# Side-chain changes in a nanobody against an EfeO-type cupredoxin-like protein

The target, an EfeO-type cupredoxin-like domain-containing protein from Lactobacillaceae: MSEKNEQVVTVDGKYEPNVLTFNQGDEAVLTFNRTSESGCLDAVQSHDFGFQAKLPLNEKVSFDIPTDKAGEFEFACGMNMVKGKIIIK

The starting binder, a 119-residue nanobody: EVQLVESGGGVVQPGRSLRLSCAASGFTFHHYYMSWVRQAPGKGLEWIGDINGFGDTNYNPSLKSLVTISRDDSTNTLYLQMNSLRAEDTAIYYCAKTAYYDGGHYDLWGKGTLVTVSS

Predicted complex (target, then binder):
Amino acid sequence: MSEKNEQVVTVDGKYEPNVLTFNQGDEAVLTFNRTSESGCLDAVQSHDFGFQAKLPLNEKVSFDIPTDKAGEFEFACGMNMVKGKIIIK
Amino acid sequence: EVQLVESGGGVVQPGRSLRLSCAASGFTFHHYYMSWVRQAPGKGLEWIGDINGFGDTNYNPSLKSLVTISRDDSTNTLYLQMNSLRAEDTAIYYCAKTAYYDGGHYDLWGKGTLVTVSS
């Protein structure tokens, strides 16, 4: 299947799920849906993938994720305190 | 169309300053780290520095005092300010969009703009 593999993280004082898995070669999309003003979670970043954005309440924000390289990669809130993991296998 | 287009290159005298521009289109510019990389004649690629969407910069330590990277997210434009140019700064200068922040994995490159520092 060459369709986009979209996975959604609910951001409500934490990331849920906080670990996501894609396969190498997937057309991967990671979407954040922030539903609460709680915590440092008004922004998301990934140093490993070089992305960042603010997360407006109740607005989905999406990133295309490169999947040509297997490994474990991190995303975090804007203060780099609340963290999640992206696994590409 | 997804692309990066550099401009502002040319022939300059040593000691002068030059600002390069990189116009981005076709992707959400303010979501991504952007980088400047150069290649001098007969040399490999040299990372100059990068900037994230929050404005935080990192520079090659050997170039840190000579360059400043900035971005204007309202015009989707990346800038490289170079001061006190020397003959060894002659190179093709590229802007690039980061795919993996592991020291050189980029998924989009410009065609480059040539800077020649010559008296």
């Amino acid at each position: 299947m060459s369709e986009k593999n979209e996975q959604v993280v609910t951001v409500d004082g934490k990331y849920e799920p906080n670990v996501l898995t894609f396969n190498q070669g997937d057309e991967a999309v990671l979407t954040f849906n922030r539903t609460s003003e709680s915590g440092c979670l008004d922004a998301v970043q990934s140093h490993d993938f070089g992305f960042q954005a603010k997360l407006p309440l109740n607005e989905k924000v999406s990133f295309d994720i490169p999947t040509d390289k297997a490994g474990e990669f991190e995303f975090a809130c804007g203060m780099n305190m609340v963290k999640g993991k992206i696994i590409i296998k | 169309e997804v692309q990066l287009v550099e401009s502002g290159g040319g022939v300059v005298q040593p000691g002068r300053s030059l600002r390069l521009s990189c116009a981005a289109s076709g992707f959400t510019f303010h979501h991504y780290y952007m980088s400047w990389v150069r290649q001098a004649p007969g040399k490999g690629l040299e990372w100059i520095g990068d900037i994230n969407g929050f404005g935080d910069t990192n520079y090659n330590p050997s170039l840190k005092s000579l360059v400043t990277i900035s971005r204007d997210d309202s015009t989707n434009t990346l800038y490289l300010q170079m001061n006190s140019l020397r003959a060894e700064d002659t190179a093709i200068y590229y802007c690039a969009k980061t795919a993996y922040y592991d020291g050189g994995h980029y998924d989009l490159w410009g065609k480059g703009t040539l800077v020649t520092v010559s008296s």

The site spans target residues S46 to K54 and V61 to K69, along with F73. It combines strand residues such as G50, F51, Q52 and F63 with loops carrying H47 to F49 and P66 to K69. Numbering runs sequentially along each chain and follows no antibody scheme.

Every structure, gain and loss described here is a computational estimate, not a measurement. Each variant is made from and compared with the parent sequence, meaning the best design up to that point.

## Y101S

Binder Y101, in CDR3, rests against target H47 and shares a backbone hydrogen bond with target D48. Should I expect Y101S to boost binding?

No, expect a decline. The variant has no reliable modelled pose. Serine can make the same backbone bond, so the likelier cost is the loss of the ring against target H47.

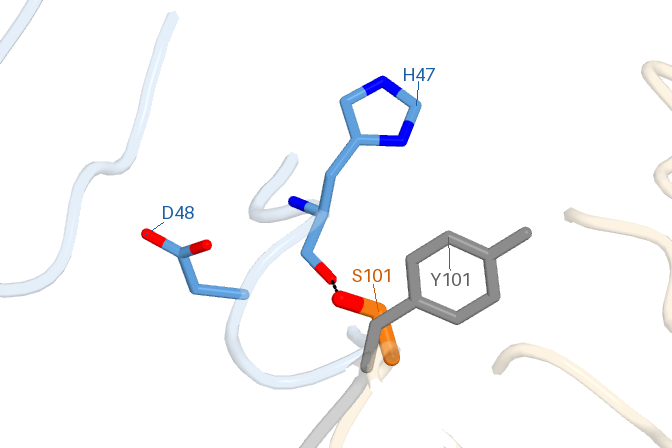
Y101S beside target H47 and D48, with the old side chain gray, the new one orange and target residues blue. Each close-up shows one of several predicted models, with close polar atoms joined by dashes; a bond that most other predictions lack is treated as absent in the text.

## H30Q+Y101Q

Binder H30, in CDR1, hydrogen-bonds through its backbone to target Q52, while Y101 meets target H47 and D48. Is binding preserved, improved or reduced following H30Q+Y101Q?

Reduced, by prediction, and the new contacts are uncertain. Glutamine also removes the ring at 101, but either change could be responsible.

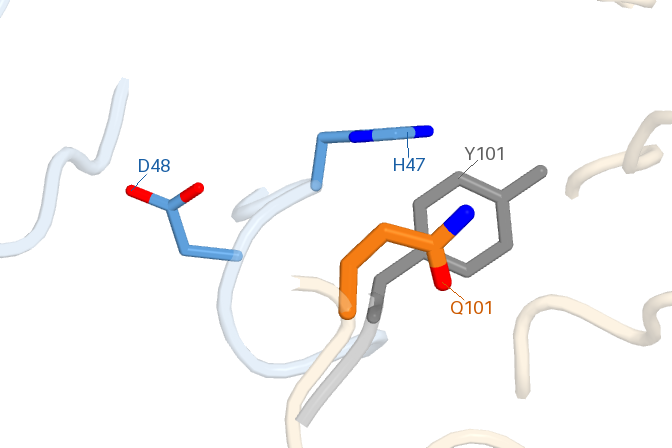
Y101Q beside target H47 and D48.

## H31R+Y100W

Binder H31 pairs its backbone with target Q52 and lies against target A53 and F63. Binder Y100 nestles among target F49, P66, K69 and F73, hydrogen-bonding to P66 and D68. Is H31R+Y100W harmful or helpful?

Harmful, the prediction suggests. No dependable pose emerges. Both replacements are larger and may fit poorly, and tryptophan also lacks tyrosine's hydroxyl.

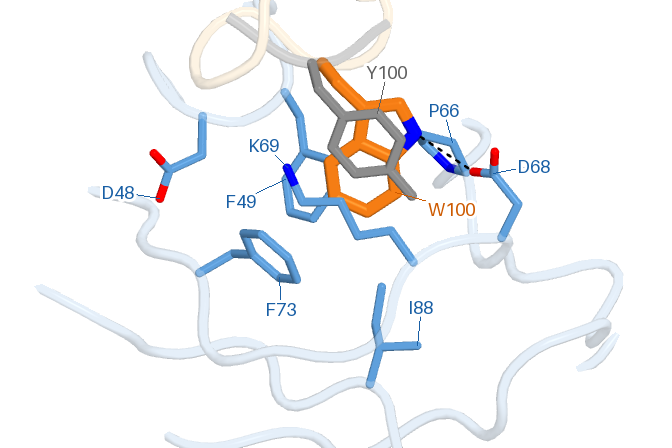
Y100W among target F49, P66, D68, K69 and F73.

## H31L

Binder H31 sets a flat, polar ring against target A53 and F63. Is H31L a help, a hindrance or neither?

A predicted hindrance. Where the leucine would sit is unclear, but hydrophobic character alone seems a poor substitute for histidine.

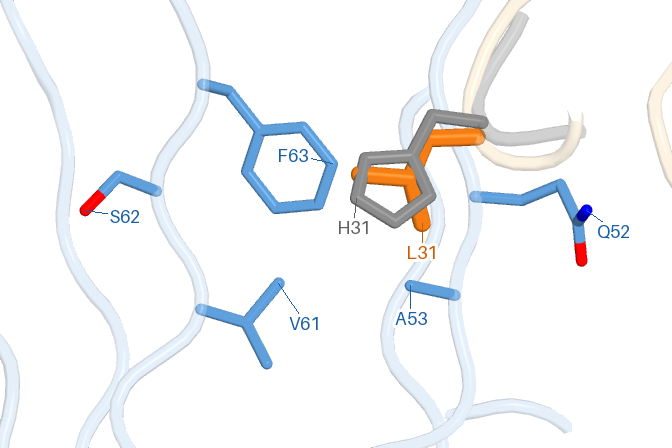
H31L near target Q52, A53 and F63.

## Y100P+D102N

Binder Y100 lies against the target loop from P66 to K69, and binder D102 forms a salt bridge with that K69. Should I expect Y100P+D102N to boost binding?

No, expect it to fall. The complex cannot be modelled with confidence. Proline removes the ring and restricts the backbone, while asparagine removes the charge, and either could contribute.

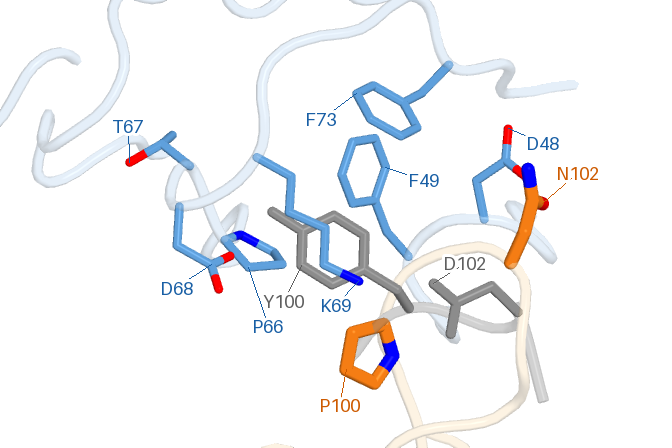
Y100P+D102N near target F49, P66, D68 and K69.

## Y33H

Binder Y33, in CDR1, pairs its backbone with target G50 and leans on target G50 and Q52. Does Y33H preserve, improve or reduce binding?

It reduces predicted binding and leaves the pose in doubt. Histidine's smaller, more polar ring may cover this strand less well.

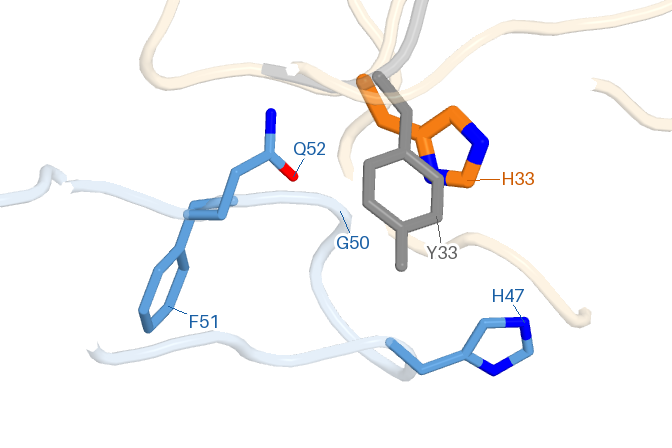
Y33H beside target H47, G50 and Q52.

## H31Q

Is H31Q, which replaces the binder histidine touching target Q52, A53 and F63, harmful or helpful?

Harmful, as computed, with no trustworthy contacts to inspect. Since polar glutamine and nonpolar leucine both fall short, the shape of the ring may be what counts.

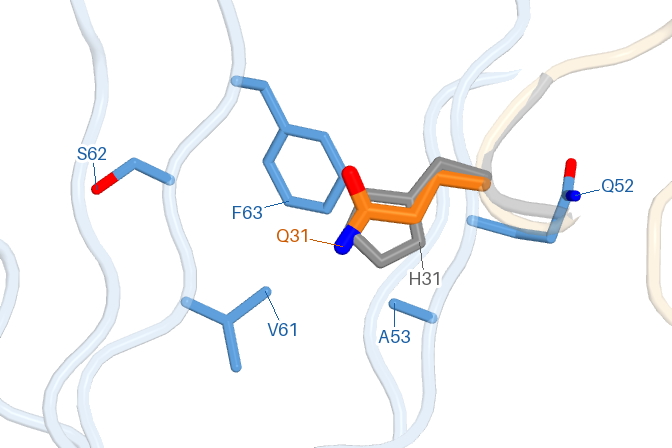
H31Q near target Q52, A53 and F63.

## Y33H+D102Y

Binder Y33 covers target G50 and Q52, and binder D102 pairs with the charge of target K69. What is the verdict on Y33H+D102Y?

A hindrance, by prediction. The binding geometry is unresolved. Y33H is already unfavorable alone, and trading the aspartate for tyrosine does not rescue it.

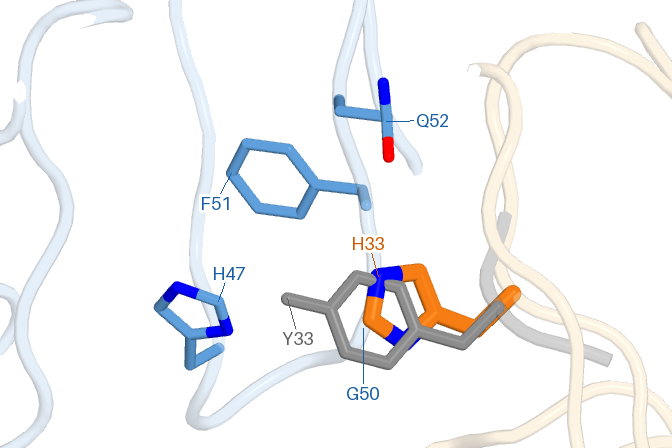
Y33H with target H47, G50, F51 and Q52.

## Y33A

Should I expect a boost from Y33A, which removes the binder ring lying on target G50 and Q52?

No, expect weaker binding. The nanobody's placement is uncertain. Alanine and histidine both leave the backbone able to bond, so tyrosine's side chain probably contributes in its own right.

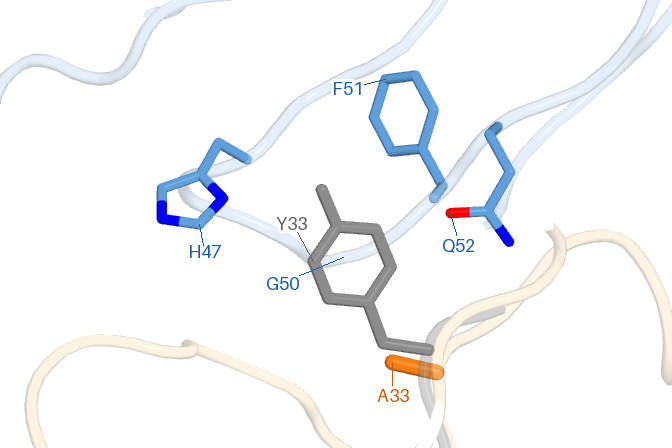
Y33A beside target H47, G50 and Q52.

## G53A

Binder G53, in CDR2, hydrogen-bonds through its backbone to target Q52. Is binding preserved, improved or reduced following G53A?

Improved, and the predicted gain is large. Alanine keeps the bond and also presses against target Q52. Its methyl group may fill a small gap and steady a loop that glycine leaves flexible. The salt bridge from binder D102 to target K69 disappears, so that pairing seems dispensable. G53A joins the parent sequence.

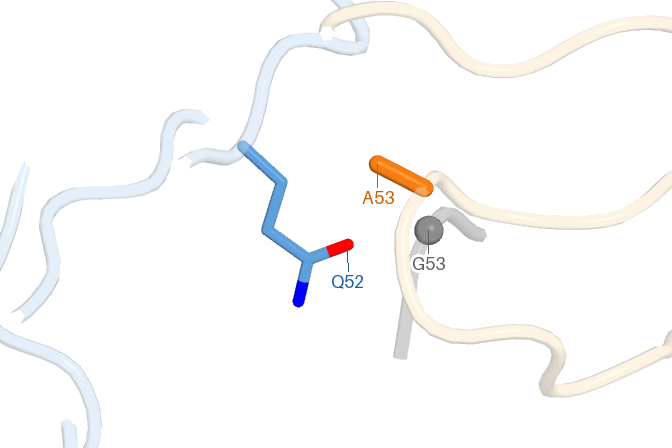
G53A beside target Q52.

## Y32F+Y100F

In the new parent sequence, binder Y32 touches target F51 and hydrogen-bonds to the backbone of target D64. Binder Y100 bonds to target P66, D68 and K69. Is Y32F+Y100F harmful or helpful?

Very harmful, according to the prediction, and no convincing pose remains. Only the hydroxyls are removed, which suggests that at least one makes important hydrogen bonds.

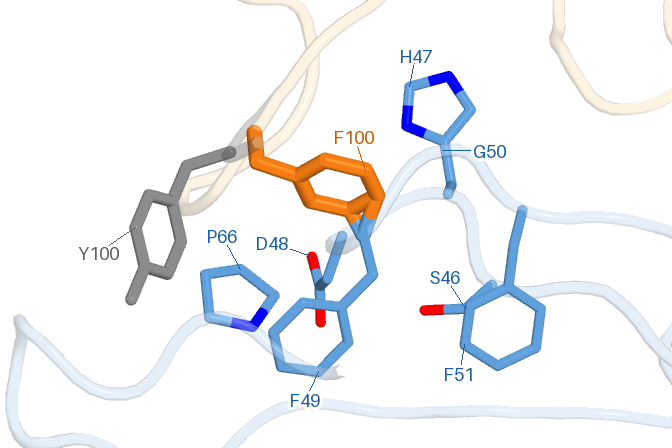
Y100F near target D48, F49 and P66.

## Y100A

Binder Y100 sits among target F49, P66, K69 and F73. Would Y100A be a help, a hindrance or neither?

A major predicted hindrance. The variant cannot be placed reliably. Alanine offers neither a ring for the nonpolar surfaces nor a hydroxyl for the target loop, so this single change points to Y100 as an anchor.

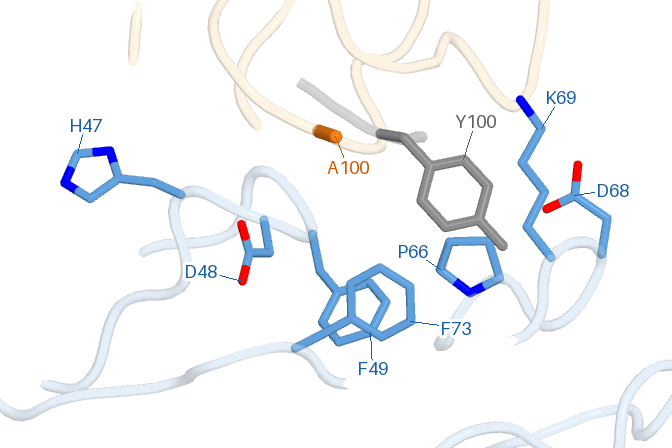
Y100A among target F49, P66, D68, K69 and F73.

## H30S+T98V

Binder H30 now only grazes target Q52, and binder T98, in CDR3, just reaches target F49 and G50. Should I expect H30S+T98V to boost binding?

Yes, a boost is predicted. Both new residues touch the same partners just as lightly, so the contacts do not explain the gain, and neither change can be credited alone. Both enter the parent sequence.

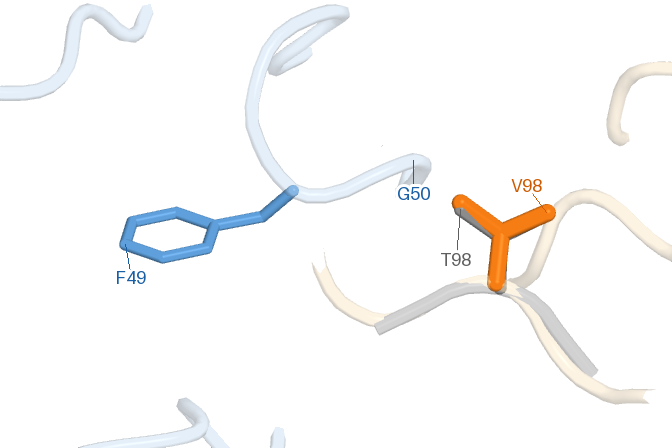
T98V near target F49 and G50.

## H31M+Y32I

Binder H31 meets target Q52, A53 and F63, while its neighbor Y32 meets target F51 and D64. Is binding preserved, improved or reduced after H31M+Y32I?

Sharply reduced, as modelled, with no credible pose. Aliphatic side chains may match these strands less well than rings do, and isoleucine has no hydroxyl to offer target D64.

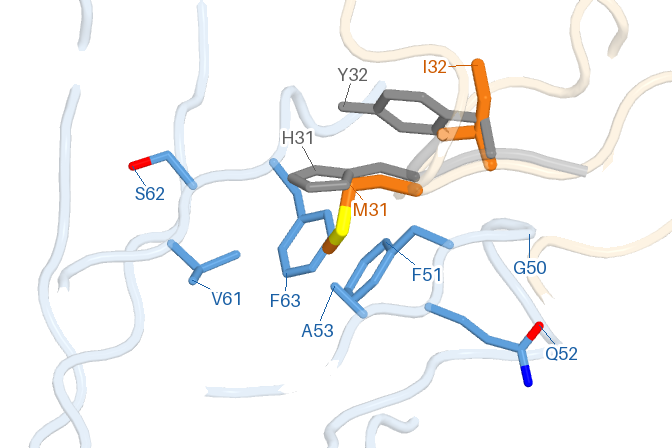
H31M+Y32I laid onto the earlier design's pose, near target F51, Q52, A53 and F63.

## N52T

Binder N52, in CDR2, rests against the target's Q52. Is N52T harmful or helpful?

Helpful, the prediction suggests. Threonine only brushes target Q52, but binder F54 gains a backbone hydrogen bond to that residue. The shorter, branched side chain may let CDR2 settle more favorably. N52T is carried into the parent sequence.

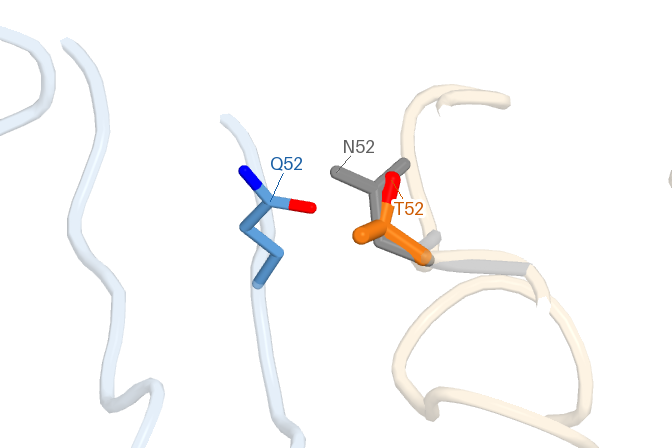
N52T beside target Q52.

## Y32D+Y100P

Binder Y32 engages target F51 and D64, and binder Y100 engages target F49, F73 and the loop around D68. Could you give me a verdict on Y32D+Y100P?

A severe hindrance to predicted binding. The new contacts cannot be assigned. Losing both tyrosines is the likely cause, and the aspartate may also be repelled by target D64.

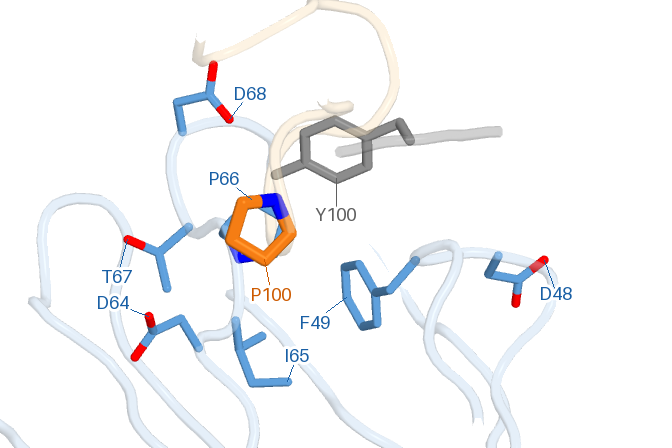
Y100P laid onto the earlier design's pose, near target F49, P66 and D68.

## Y32F+Y101R

Binder Y32 lies on target F51 and bonds to D64, while binder Y101 lies on target H47 and bonds to D48. Should I expect Y32F+Y101R to boost binding?

No, expect a steep decline. Binder F32 still touches target F51, and R101 keeps the contacts with target H47 and D48, but the hydrogen bond to target D64 is gone. That loss may matter, although arginine could also be a poor stand-in for a ring.

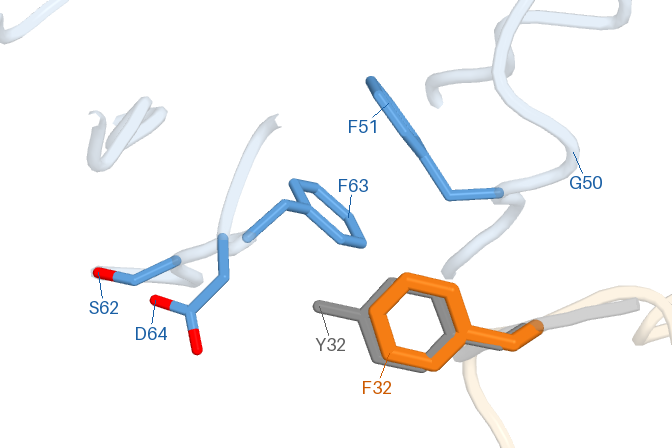
Y32F near target F51, F63 and D64.

## Y101D

Is Y101D, at the binder tyrosine that meets target H47 and D48, harmful or helpful?

Strongly harmful, as computed, and the pose becomes unreliable. Like serine, aspartate probably gives up the ring's contact with target H47. It may also bring an unwelcome negative charge close to target D48.

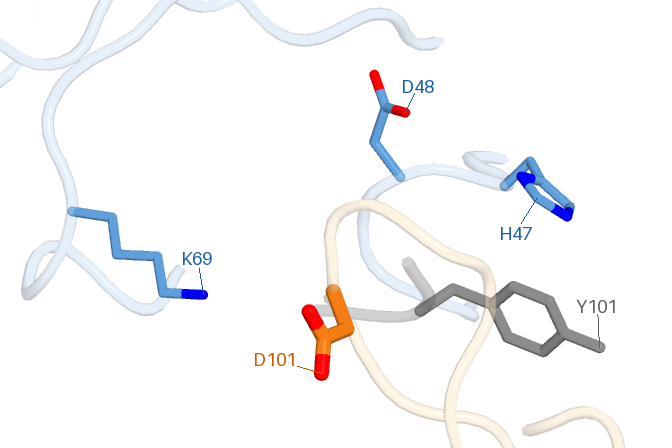
Y101D beside target H47, D48 and K69.

## S30N+F54V

Binder S30 skims target Q52. Binder F54 covers target Q52 and A53 and bonds to that Q52 through its backbone. Is S30N+F54V a help, a hindrance or neither?

A large predicted hindrance. Binder N30 remains peripheral, while V54 still touches target Q52 but loses the hydrogen bond and the contact with target A53. Target Q52 also loses its packing with binder Y33 and its hydrogen bond with binder A53. The smaller valine plausibly loosens this whole cluster, though S30N may share the blame.

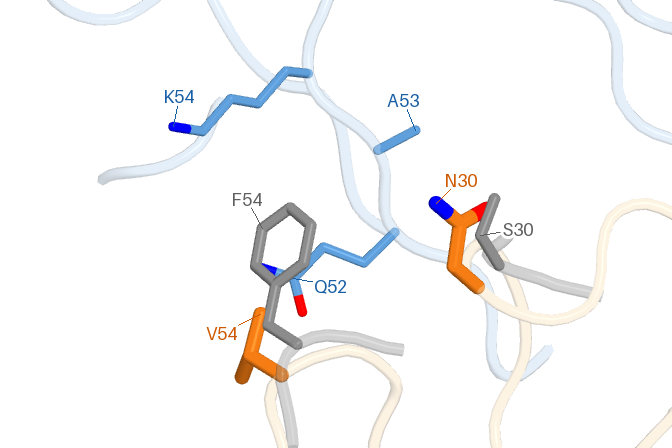
S30N+F54V near target Q52, A53 and K54.

## H30S+N52T+G53A+T98V

The best design overall carries these four changes and is predicted to bind far better than the start, with a confidently modelled interface.

Its sequence: EVQLVESGGGVVQPGRSLRLSCAASGFTFSHYYMSWVRQAPGKGLEWIGDITAFGDTNYNPSLKSLVTISRDDSTNTLYLQMNSLRAEDTAIYYCAKVAYYDGGHYDLWGKGTLVTVSS

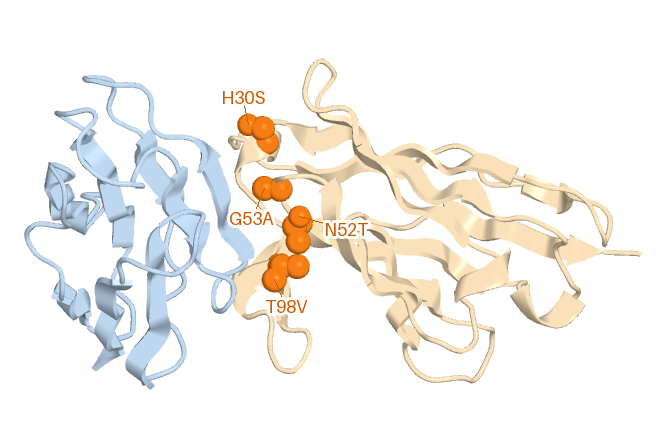
The final complex, with the target pale blue, the binder pale orange and side chains that differ from the start as orange spheres.

## What does this target want from a binder?

The predictions favor a CDR1 that pairs its backbone with target G50 and Q52 and lays rings across the strands. That means histidine at binder position 31 against target A53 and F63, tyrosine at 32 reaching target F51 and D64, and tyrosine at 33 over target H47, G50 and Q52. The evidence for position 32 comes only from paired changes.

In CDR3, they favor tyrosine at 100, which combines nonpolar contact with hydrogen bonds to target P66, D68 and K69, and another tyrosine at 101 against target H47. In CDR2, they favor compact threonine at 52, alanine over glycine at 53 and probably phenylalanine at 54, all gathered around target Q52. Binder S30 and V98 are favored as a pair, for reasons their contacts do not reveal.

The changes to avoid, by these predictions, are those that shrink or remove the interface rings, strip the hydroxyls from binder Y32 and Y100 together, or put an acidic side chain at binder position 101.